Substitutions in an antibody Fv against excinuclease ABC subunit C

The target is excinuclease ABC subunit C from the PVC group, possibly a single domain of it: MKNGKFFYIYILQSELDASRFYIGLTDDLRRRMRNHNAGRVLHTAKWRPWRLKTYIAFSDRVRAVKFERYLKSASGRAFLKKRL

The starting design, with its heavy chain (HC) and light chain (LC) each numbered sequentially: VH: QVQLVQSGAEVKKPGASVKVSCKAFGYTFTDHIMHWVRQAPGQGLEWVGWIDADDGRTNYAQKFQGRVTMTRDTSISTAYMELSRLRSDDTAVYYCARGDTTNSGLEIWGQGTMVTVSS VL: DIQMTQSPSSVSASVGDRVTIACRASESIDYELNWYQQRPGKAPQLLIYAAYNLQSGVPSRFSGSGSGTDFTLTINSLQPEDFATYYCQQGYQKNITFGGGTKLEIK

This is the structural model for those sequences.
């Protein structure tokens, strides 16, 4: 890797309700996880705590954004449930 | 097909209260957060707060703490925003807007309710 | 709360022009930035979510860029229907906030 910079697509699974998943994009995974579990994020505060189920590192930001979009689609959610 | 329909325009005097309704159509009301956003004439958008339609949990902008109450009635898929102790600078269009479960965007907006506060 | 600062507050442009609008967050919001278009007398409409993603039905002449604290909305080849006010909004925290808006006027 030229500069070592990565963009992370991450998938959280609720420990309160295992059927609930959250998909996000960040360049600082540890900080973002702390924010989710501290209740600072609108979409995840209700179903805390969250565990990190999967993350995928991309060196190409555009590819990471496109993959996040895919995972948030109906077909992407099906892929997530079966493979990730 | 997904639609938010708000109650009609209101004219109020300073010190009064107003309650605006927002009825949801075409989706499962309890699956989403409902936001309220206002806009004074000629001004920008100002977030008032949100209510979780499922459990009634709310979160209000600090500016409105103590003056705003958001409720909902799941049997008729309707959210409400009540603003008390009105003053002239509360004159604005009040919008309800549905938050999406998968992103932070406000995808569906009501038509707006004009609230005019004048003596 | 995270403050959102838009610039410029207004811009005059002609049909066919390329326009950029900036939005700055007071602290990092990763990619959690949304853009809205509001035509006069209408409710706002979501244009772009998560900094880059066009909402369904939004023309490809609109694009978003940026991450962290600095974000840009770009409109390539302005059309008459694009003369409106544009708002950015952070969705990073439970308390969402909007930028002050940028009014795009016909020159």
């Amino acid at each position: 890797m030229k500069n070592g910079k990565f963009f992370y697509i991450y998938i959280l699974q609720s420990e309160l309700d295992a059927s609930r998943f959250y998909i996000g994009l960040t360049d600082d995974l540890r900080r973002r996880m702390r924010n989710h579990n501290a209740g600072r994020v609108l979409h995840t505060a209700k179903w805390r705590p969250w565990r990190l189920k999967t993350y995928i590192a991309f060196s190409d930001r555009v590819r990471a954004v496109k993959f996040e979009r895919y995972l948030k689609s109906a077909s992407g959610r099906a892929f997530l449930k079966k493979r990730l | 097909q997904v639609q938010l329909v708000q109650s009609g325009a209101e004219v109020k005097k300073p010190g009064a209260s107003v309650k605006v309704s927002c009825k949801a159509f075409g989706y499962t009301f309890t699956d989403h957060i409902m936001h309220w956003v206002r806009q004074a004439p000629g001004q920008g958008l100002e977030w008032v707060g949100w209510i979780d339609a499922d459990d009634g949990r709310t979160n209000y902008a600090q500016k409105f703490q103590g003056r705003v109450t958001m409720t909902r009635d799941t049997s008729i898929s309707t959210a409400y925003m009540e603003l008390s102790r009105l003053r002239s600078d509360d004159t604005a269009v009040y919008y309800c807007a549905r938050g999406d479960t998968t992103n932070s965007g406000l995808e569906i907006w009501g038509q707006g309710t004009m609230v005019t506060v004048s003596s | 709360d995270i403050q959102m600062t838009q610039s410029p507050s207004s811009v005059s442009a002609s049909v066919g022009d390329r326009v950029t609008i900036a939005c700055r967050a007071s602290e990092s919001i990763d990619y959690e930035l949304n853009w809205y278009q509001q035509r006069p007398g209408k409710a706002p409409q979501l244009l772009i979510y998560a900094a880059y993603n066009l909402q369904s039905g939004v023309p490809s002449r609109f694009s978003g860029s940026g991450s962290g604290t600095d974000f840009t909305l770009t409109i390539n080849s302005l059309q008459p229907e694009d003369f409106a006010t544009y708002y950015c909004q952070q969705g990073y925290q439970k308390n969402i906030t909007f930028g002050g808006g940028t009014k795009l006027e016909i020159k």

All structures and binding outcomes here are computed predictions, not measurements.

Trial 1. True or false: HC N103F, in CDR-H3, changes the starting design's binding very little. Prediction: false; binding deteriorates. A small polar amide gives way to an aromatic ring, but neither version is placed reliably on the target, so contacts cannot explain the loss. The starting sequence remains the working design.

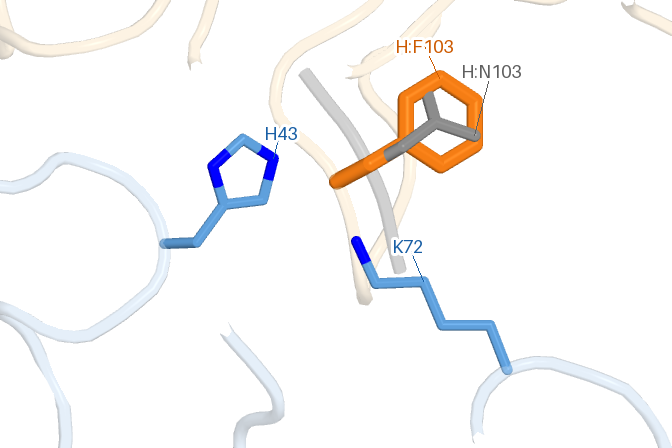
HC N103F is shown with the old side chain in gray, the new one in orange, and target His43 and Lys72 in blue. Here and below, any dashes link polar atoms that lie close in one sampled model; only those that persist from model to model count as bonds in the text.

Trial 2. Does HC R57L, in CDR-H2, hurt or help binding? Prediction: it hurts. Leucine removes a positive charge and shortens the side chain. With the complex still uncertain, we cannot tell which change matters. HC Arg57 stays.

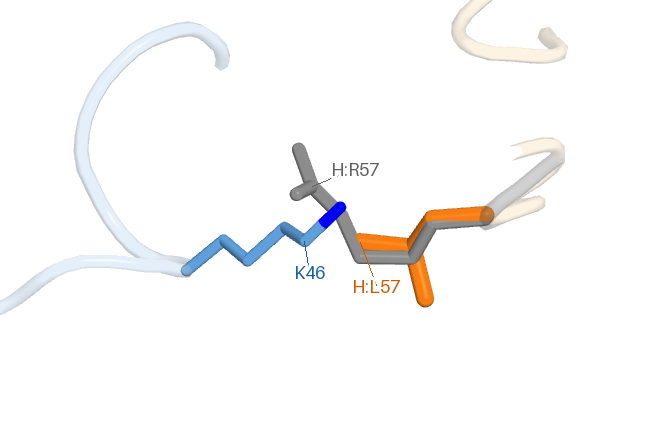
HC R57L is shown near target Lys46, with the old binder laid onto the new pose.

Trial 3. Is the variant with LC K94E, in CDR-L3, the better binder? Prediction: no, it is worse. The substitution reverses a charge, but there is no dependable structure before or after from which to read the consequences. We keep LC Lys94.

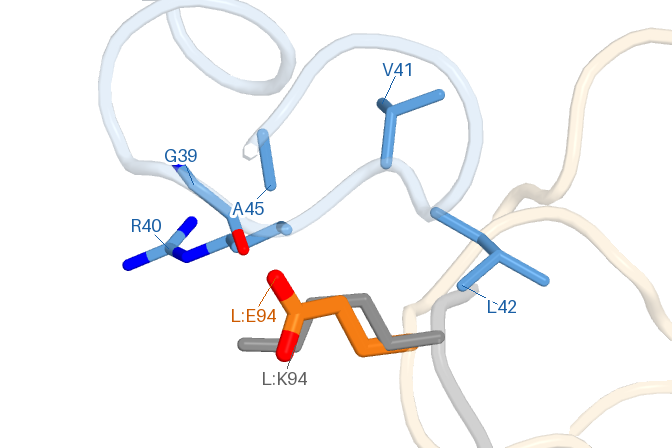
LC K94E is shown with target Gly39, Arg40, Val41 and Leu42.

Trial 4. With LC Q93Y, also in CDR-L3, does the antibody hold onto the target as well as before? Prediction: yes, and even better. The glutamine version has no settled position on the target, whereas the new tyrosine rests against target Arg40. An aromatic ring suits arginine's flat guanidinium group and long stem, which may help anchor the loop. The substitution enters the working design.

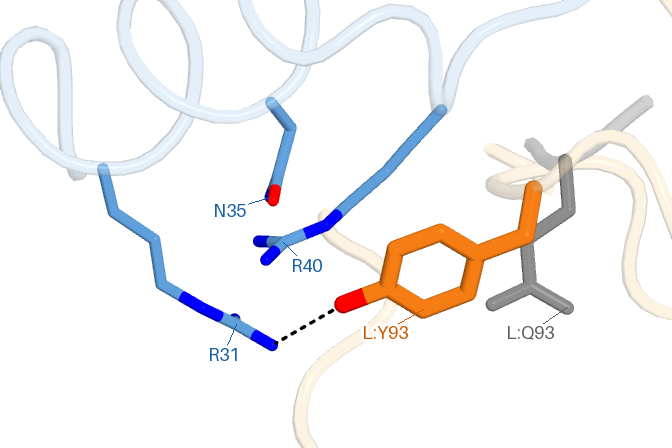
LC Q93Y is shown with target Arg31, Asn35 and Arg40.

Trial 5. Is complex formation favoured or disfavoured by LC I96F, further along CDR-L3? Prediction: favoured. Isoleucine makes no lasting contact, while phenylalanine reaches target Leu42. Elsewhere, LC Tyr31 gains a hydrogen bond to target Asp27. The larger side chain probably helps by shielding the hydrophobic leucine from water. We carry it forward.

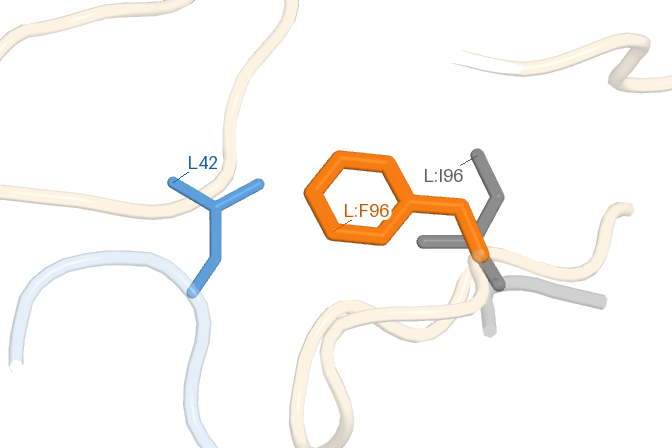
LC I96F is shown with target Leu42.

Trial 6. Does LC S28W/D30N/N53Y, spanning CDR-L1 and CDR-L2, reduce affinity? Prediction: yes, affinity seems to fall steeply. LC Ser28 bonds through its backbone to target Arg31; tryptophan instead lies against target Asp28, Arg31 and Arg32. LC Asn30 keeps the aspartate's hold on target Thr26, but bonds to the backbone of target Leu25 in place of Asp27. LC Tyr53 trades a hydrogen bond to target Arg69 for bonds to Glu68 and the Val65 backbone. LC Glu27 also loses its salt bridge to target Arg31. No single substitution can be blamed, and none is kept.

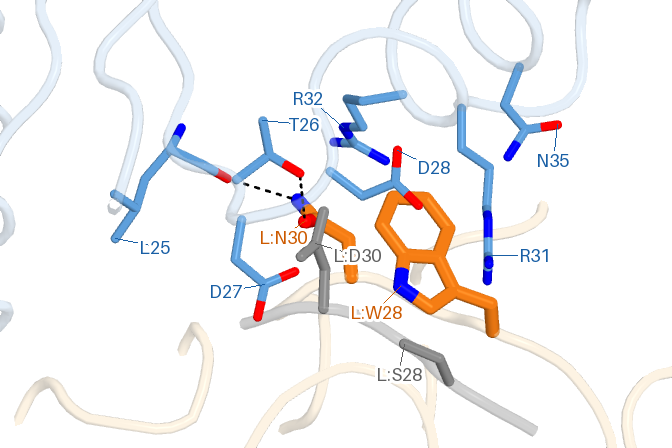
LC S28W/D30N is shown with target Leu25 through Asp28, Arg31 and Arg32.

Trial 7. True or false: HC S104L, in CDR-H3, makes little difference to binding. Prediction: false; binding deteriorates sharply. Serine only grazes target His43, yet with leucine the antibody can no longer be placed with confidence. Perhaps the loop needs a small residue here to keep its shape. The serine stays.

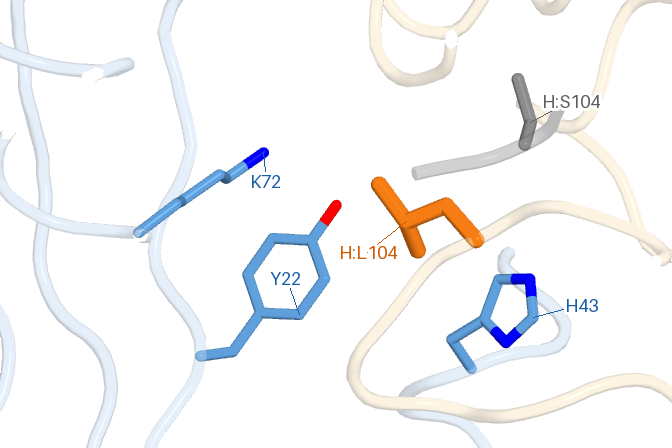
HC S104L is shown with target Tyr22, His43 and Lys72.

Trial 8. Does LC Y93D hurt or help? Prediction: neither. Tyrosine leans on target Asn35 and Arg40, while aspartate forms a salt bridge with that arginine. Target Arg31 loses its contacts with LC Glu27, Ser28 and Tyr92 but pairs with LC Asp30. A ring and a negative charge appear to be comparable ways of engaging target Arg40. The working design keeps tyrosine.

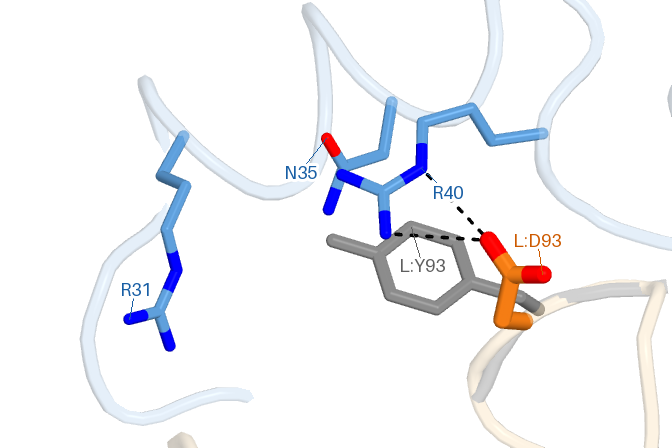
LC Y93D is shown with target Arg31, Asn35 and Arg40.

Trial 9. Is the variant combining HC N103Q with LC D30Y/Y92W the better binder? Prediction: no, it is far worse. In the working design, HC Asn103 bonds through its backbone to target His43, LC Asp30 bonds to target Thr26 and the Asp27 backbone, and LC Tyr92 engages target Arg31, Arg32 and Asn35. With all three enlarged, no reliable arrangement remains. Their effects cannot be separated here, and the set is dropped.

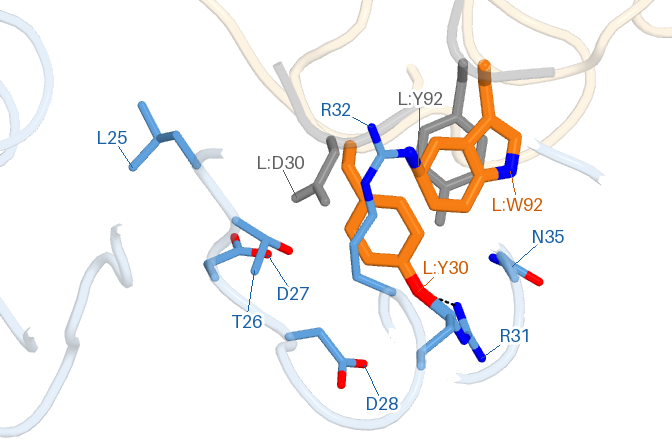
LC D30Y/Y92W is shown with target Thr26, Asp27, Arg31, Arg32 and Asn35.

Trial 10. With LC E32D, in CDR-L1, does the antibody hold on as well as before? Prediction: yes, about as well. Both acids form a salt bridge with target Arg32, so the shorter side chain apparently still brings its charge close enough. We retain glutamate.

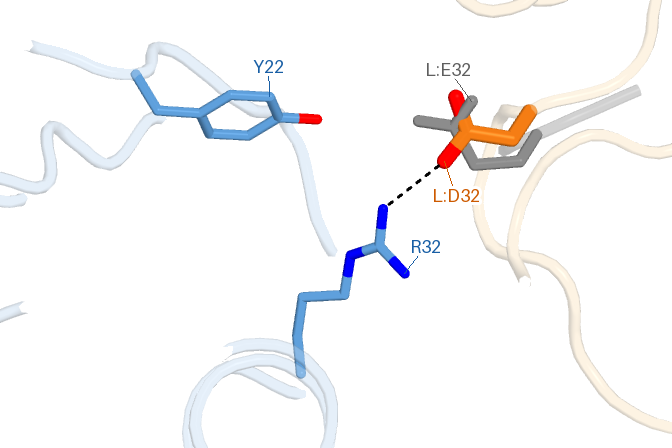
LC E32D is shown with target Tyr22 and Arg32.

Trial 11. Is complex formation favoured or disfavoured by LC Y92E, in CDR-L3? Prediction: disfavoured. Tyrosine lies against Arg31 and Arg32 on a target helix, with hydrogen bonds to both and to Asn35. Glutamate forms salt bridges with those arginines and still bonds to target Asn35, but the ring's packing is gone. The salt bridge from LC Glu27 to target Arg31 also disappears, as does the bond from LC Lys94 to the target Gly39 backbone. Charge pairing seems unable to replace tyrosine's fit, so tyrosine stays.

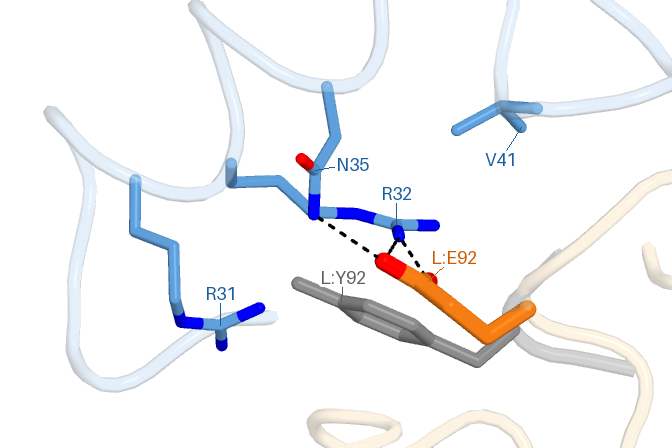
LC Y92E is shown with target Arg31, Arg32, Asn35 and Val41.

Trial 12. Does HC N103S reduce affinity? Prediction: yes, affinity seems to decrease. Asparagine and serine both reach target His43 through a hydrogen bond from their backbone, so the contacts leave the difference unexplained. The working design is unchanged.

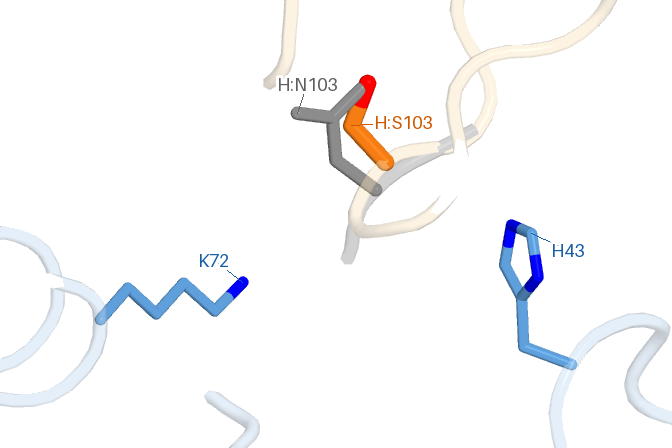
HC N103S is shown with target His43 and Lys72.

Trial 13. True or false: HC I33F, in CDR-H1, changes binding very little. Prediction: false; binding improves. Isoleucine touches target Leu42, and phenylalanine keeps that contact while extending to His43. The broader ring plausibly covers this target loop more completely. HC Phe33 joins the working design.

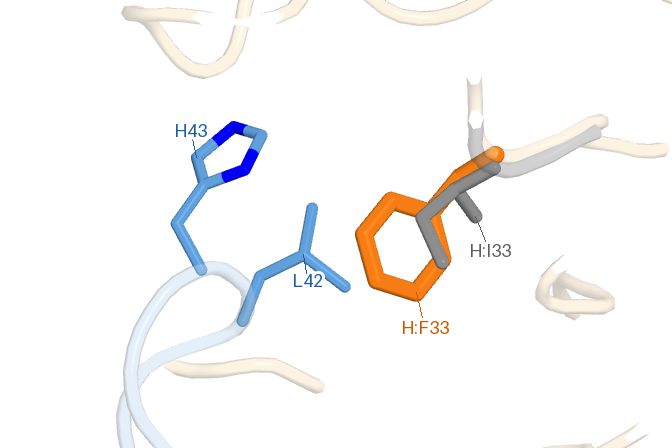
HC I33F is shown with target Leu42 and His43.

Trial 14. Does HC S104Y hurt or help? Prediction: it hurts badly. Serine has no persistent partner on the target, whereas tyrosine presses against target Tyr22 and His43 and hydrogen-bonds to the former. LC Tyr31 and Glu32 gain contacts too, though LC Asp30 loses its bond to the target Asp27 backbone. These changes hardly explain so large a loss. Taken with the leucine result, it suggests that bulk here strains CDR-H3 or its fit. Serine remains.

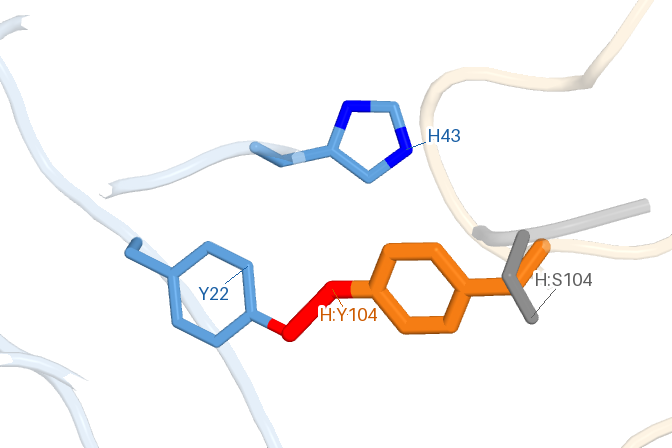
HC S104Y is shown with target Tyr22 and His43.

Trial 15. Does LC Y92W on its own make a better binder? Prediction: no, a much worse one. Tryptophan sits against target Arg32 and Asn35 but lacks tyrosine's hydrogen bonds to that helix. Further away, HC Phe33 lets go of target His43, and HC Asp55 and Arg57 part from target Lys46. The larger ring may shift the whole antibody, so being aromatic does not appear sufficient here. We keep LC Tyr92.

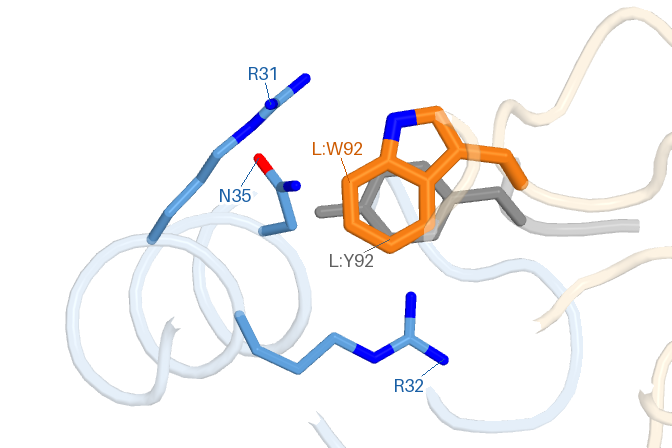
LC Y92W is shown with target Arg31, Arg32 and Asn35.

Trial 16. With LC Y31T, in CDR-L1, does the antibody still hold on as well? Prediction: yes, much the same. Tyrosine covers target Leu25, Thr26 and Asp27 and hydrogen-bonds to the last, while threonine merely brushes Leu25. HC Thr102 loses contact with target Lys72, and the HC Thr101 backbone gains a bond to target His43. Either the tyrosine's contacts add little or adjustments elsewhere offset their loss. The substitution is not adopted.

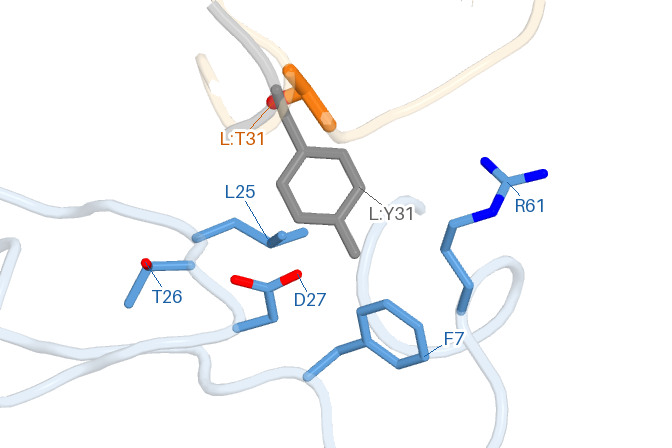
LC Y31T is shown with target Phe7, Leu25, Thr26, Asp27 and Arg61.

Trial 17. Is complex formation favoured or disfavoured by HC D100Q together with LC Y31F/K94I? Prediction: favoured. In CDR-H3, HC Gln100 keeps the backbone bond that aspartate makes to target His43. LC Phe31, lacking the hydroxyl, leaves target Thr26 and Asp27 and nestles among Phe7, Leu25, Arg61 and Val65, a largely nonpolar patch. LC Ile94 gives up lysine's bond to the target Gly39 backbone but preserves the backbone pairing with target Arg40 and the packing against Arg40 and Leu42. New hydrogen bonds link HC Thr101 to target His43 and HC Asn103 to target Lys72. Better hydrophobic matching may contribute, but the credit belongs to the set, and all three are kept.

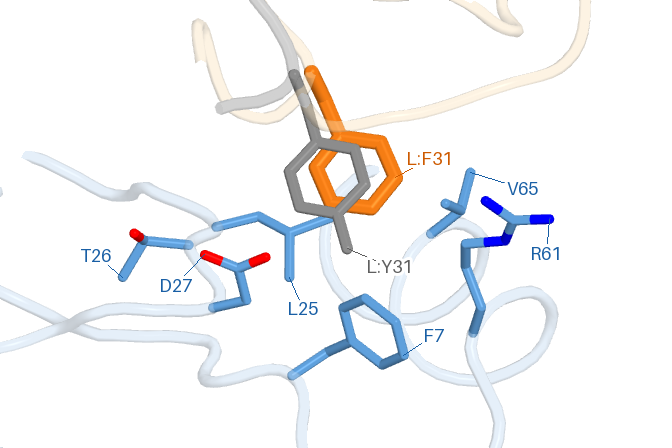
LC Y31F is shown with target Phe7, Leu25, Thr26, Asp27, Arg61 and Val65.

The best design of the series carries HC I33F/D100Q and LC Y31F/Q93Y/K94I/I96F. Its interface is modelled with confidence, and it is predicted to bind far better than the start.

Its sequence is: VH: QVQLVQSGAEVKKPGASVKVSCKAFGYTFTDHFMHWVRQAPGQGLEWVGWIDADDGRTNYAQKFQGRVTMTRDTSISTAYMELSRLRSDDTAVYYCARGQTTNSGLEIWGQGTMVTVSS VL: DIQMTQSPSSVSASVGDRVTIACRASESIDFELNWYQQRPGKAPQLLIYAAYNLQSGVPSRFSGSGSGTDFTLTINSLQPEDFATYYCQQGYYINFTFGGGTKLEIK

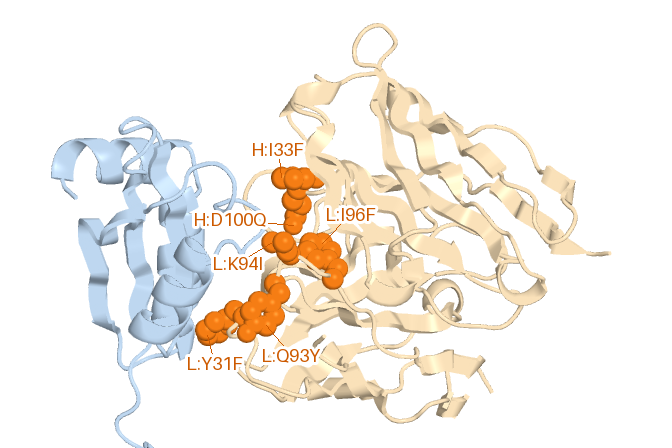
The whole final complex is shown with the target in pale blue, the binder in pale orange, and the side chains that differ from the start as orange spheres.

What, then, does this target want from a binder? The predictions favour aromatic cover for its loop from Arg40 to His43: phenylalanines at HC 33 and LC 96 around target Leu42, and tyrosine at LC 93 against target Arg40, where aspartate does about as well. The CDR-H3 backbone bonds to target His43, while HC Asp54, Asp55 and Arg57 surround target Lys46.

On the target helix bearing Arg31, Arg32 and Asn35, the predictions favour tyrosine at LC 92, which combines packing with hydrogen bonds. LC 31 is more permissive, with phenylalanine facing the target's Phe7, Leu25 and Val65 in the best design, and LC 32 accepts either acid.

The predictions argue against bulk at HC 104, glutamate or tryptophan at LC 92, phenylalanine or serine in place of HC Asn103, leucine at HC 57 and glutamate at LC 94. Although the site is rich in arginine, an added acid is no guarantee of better predicted binding, and neither is a larger side chain that touches more of the target.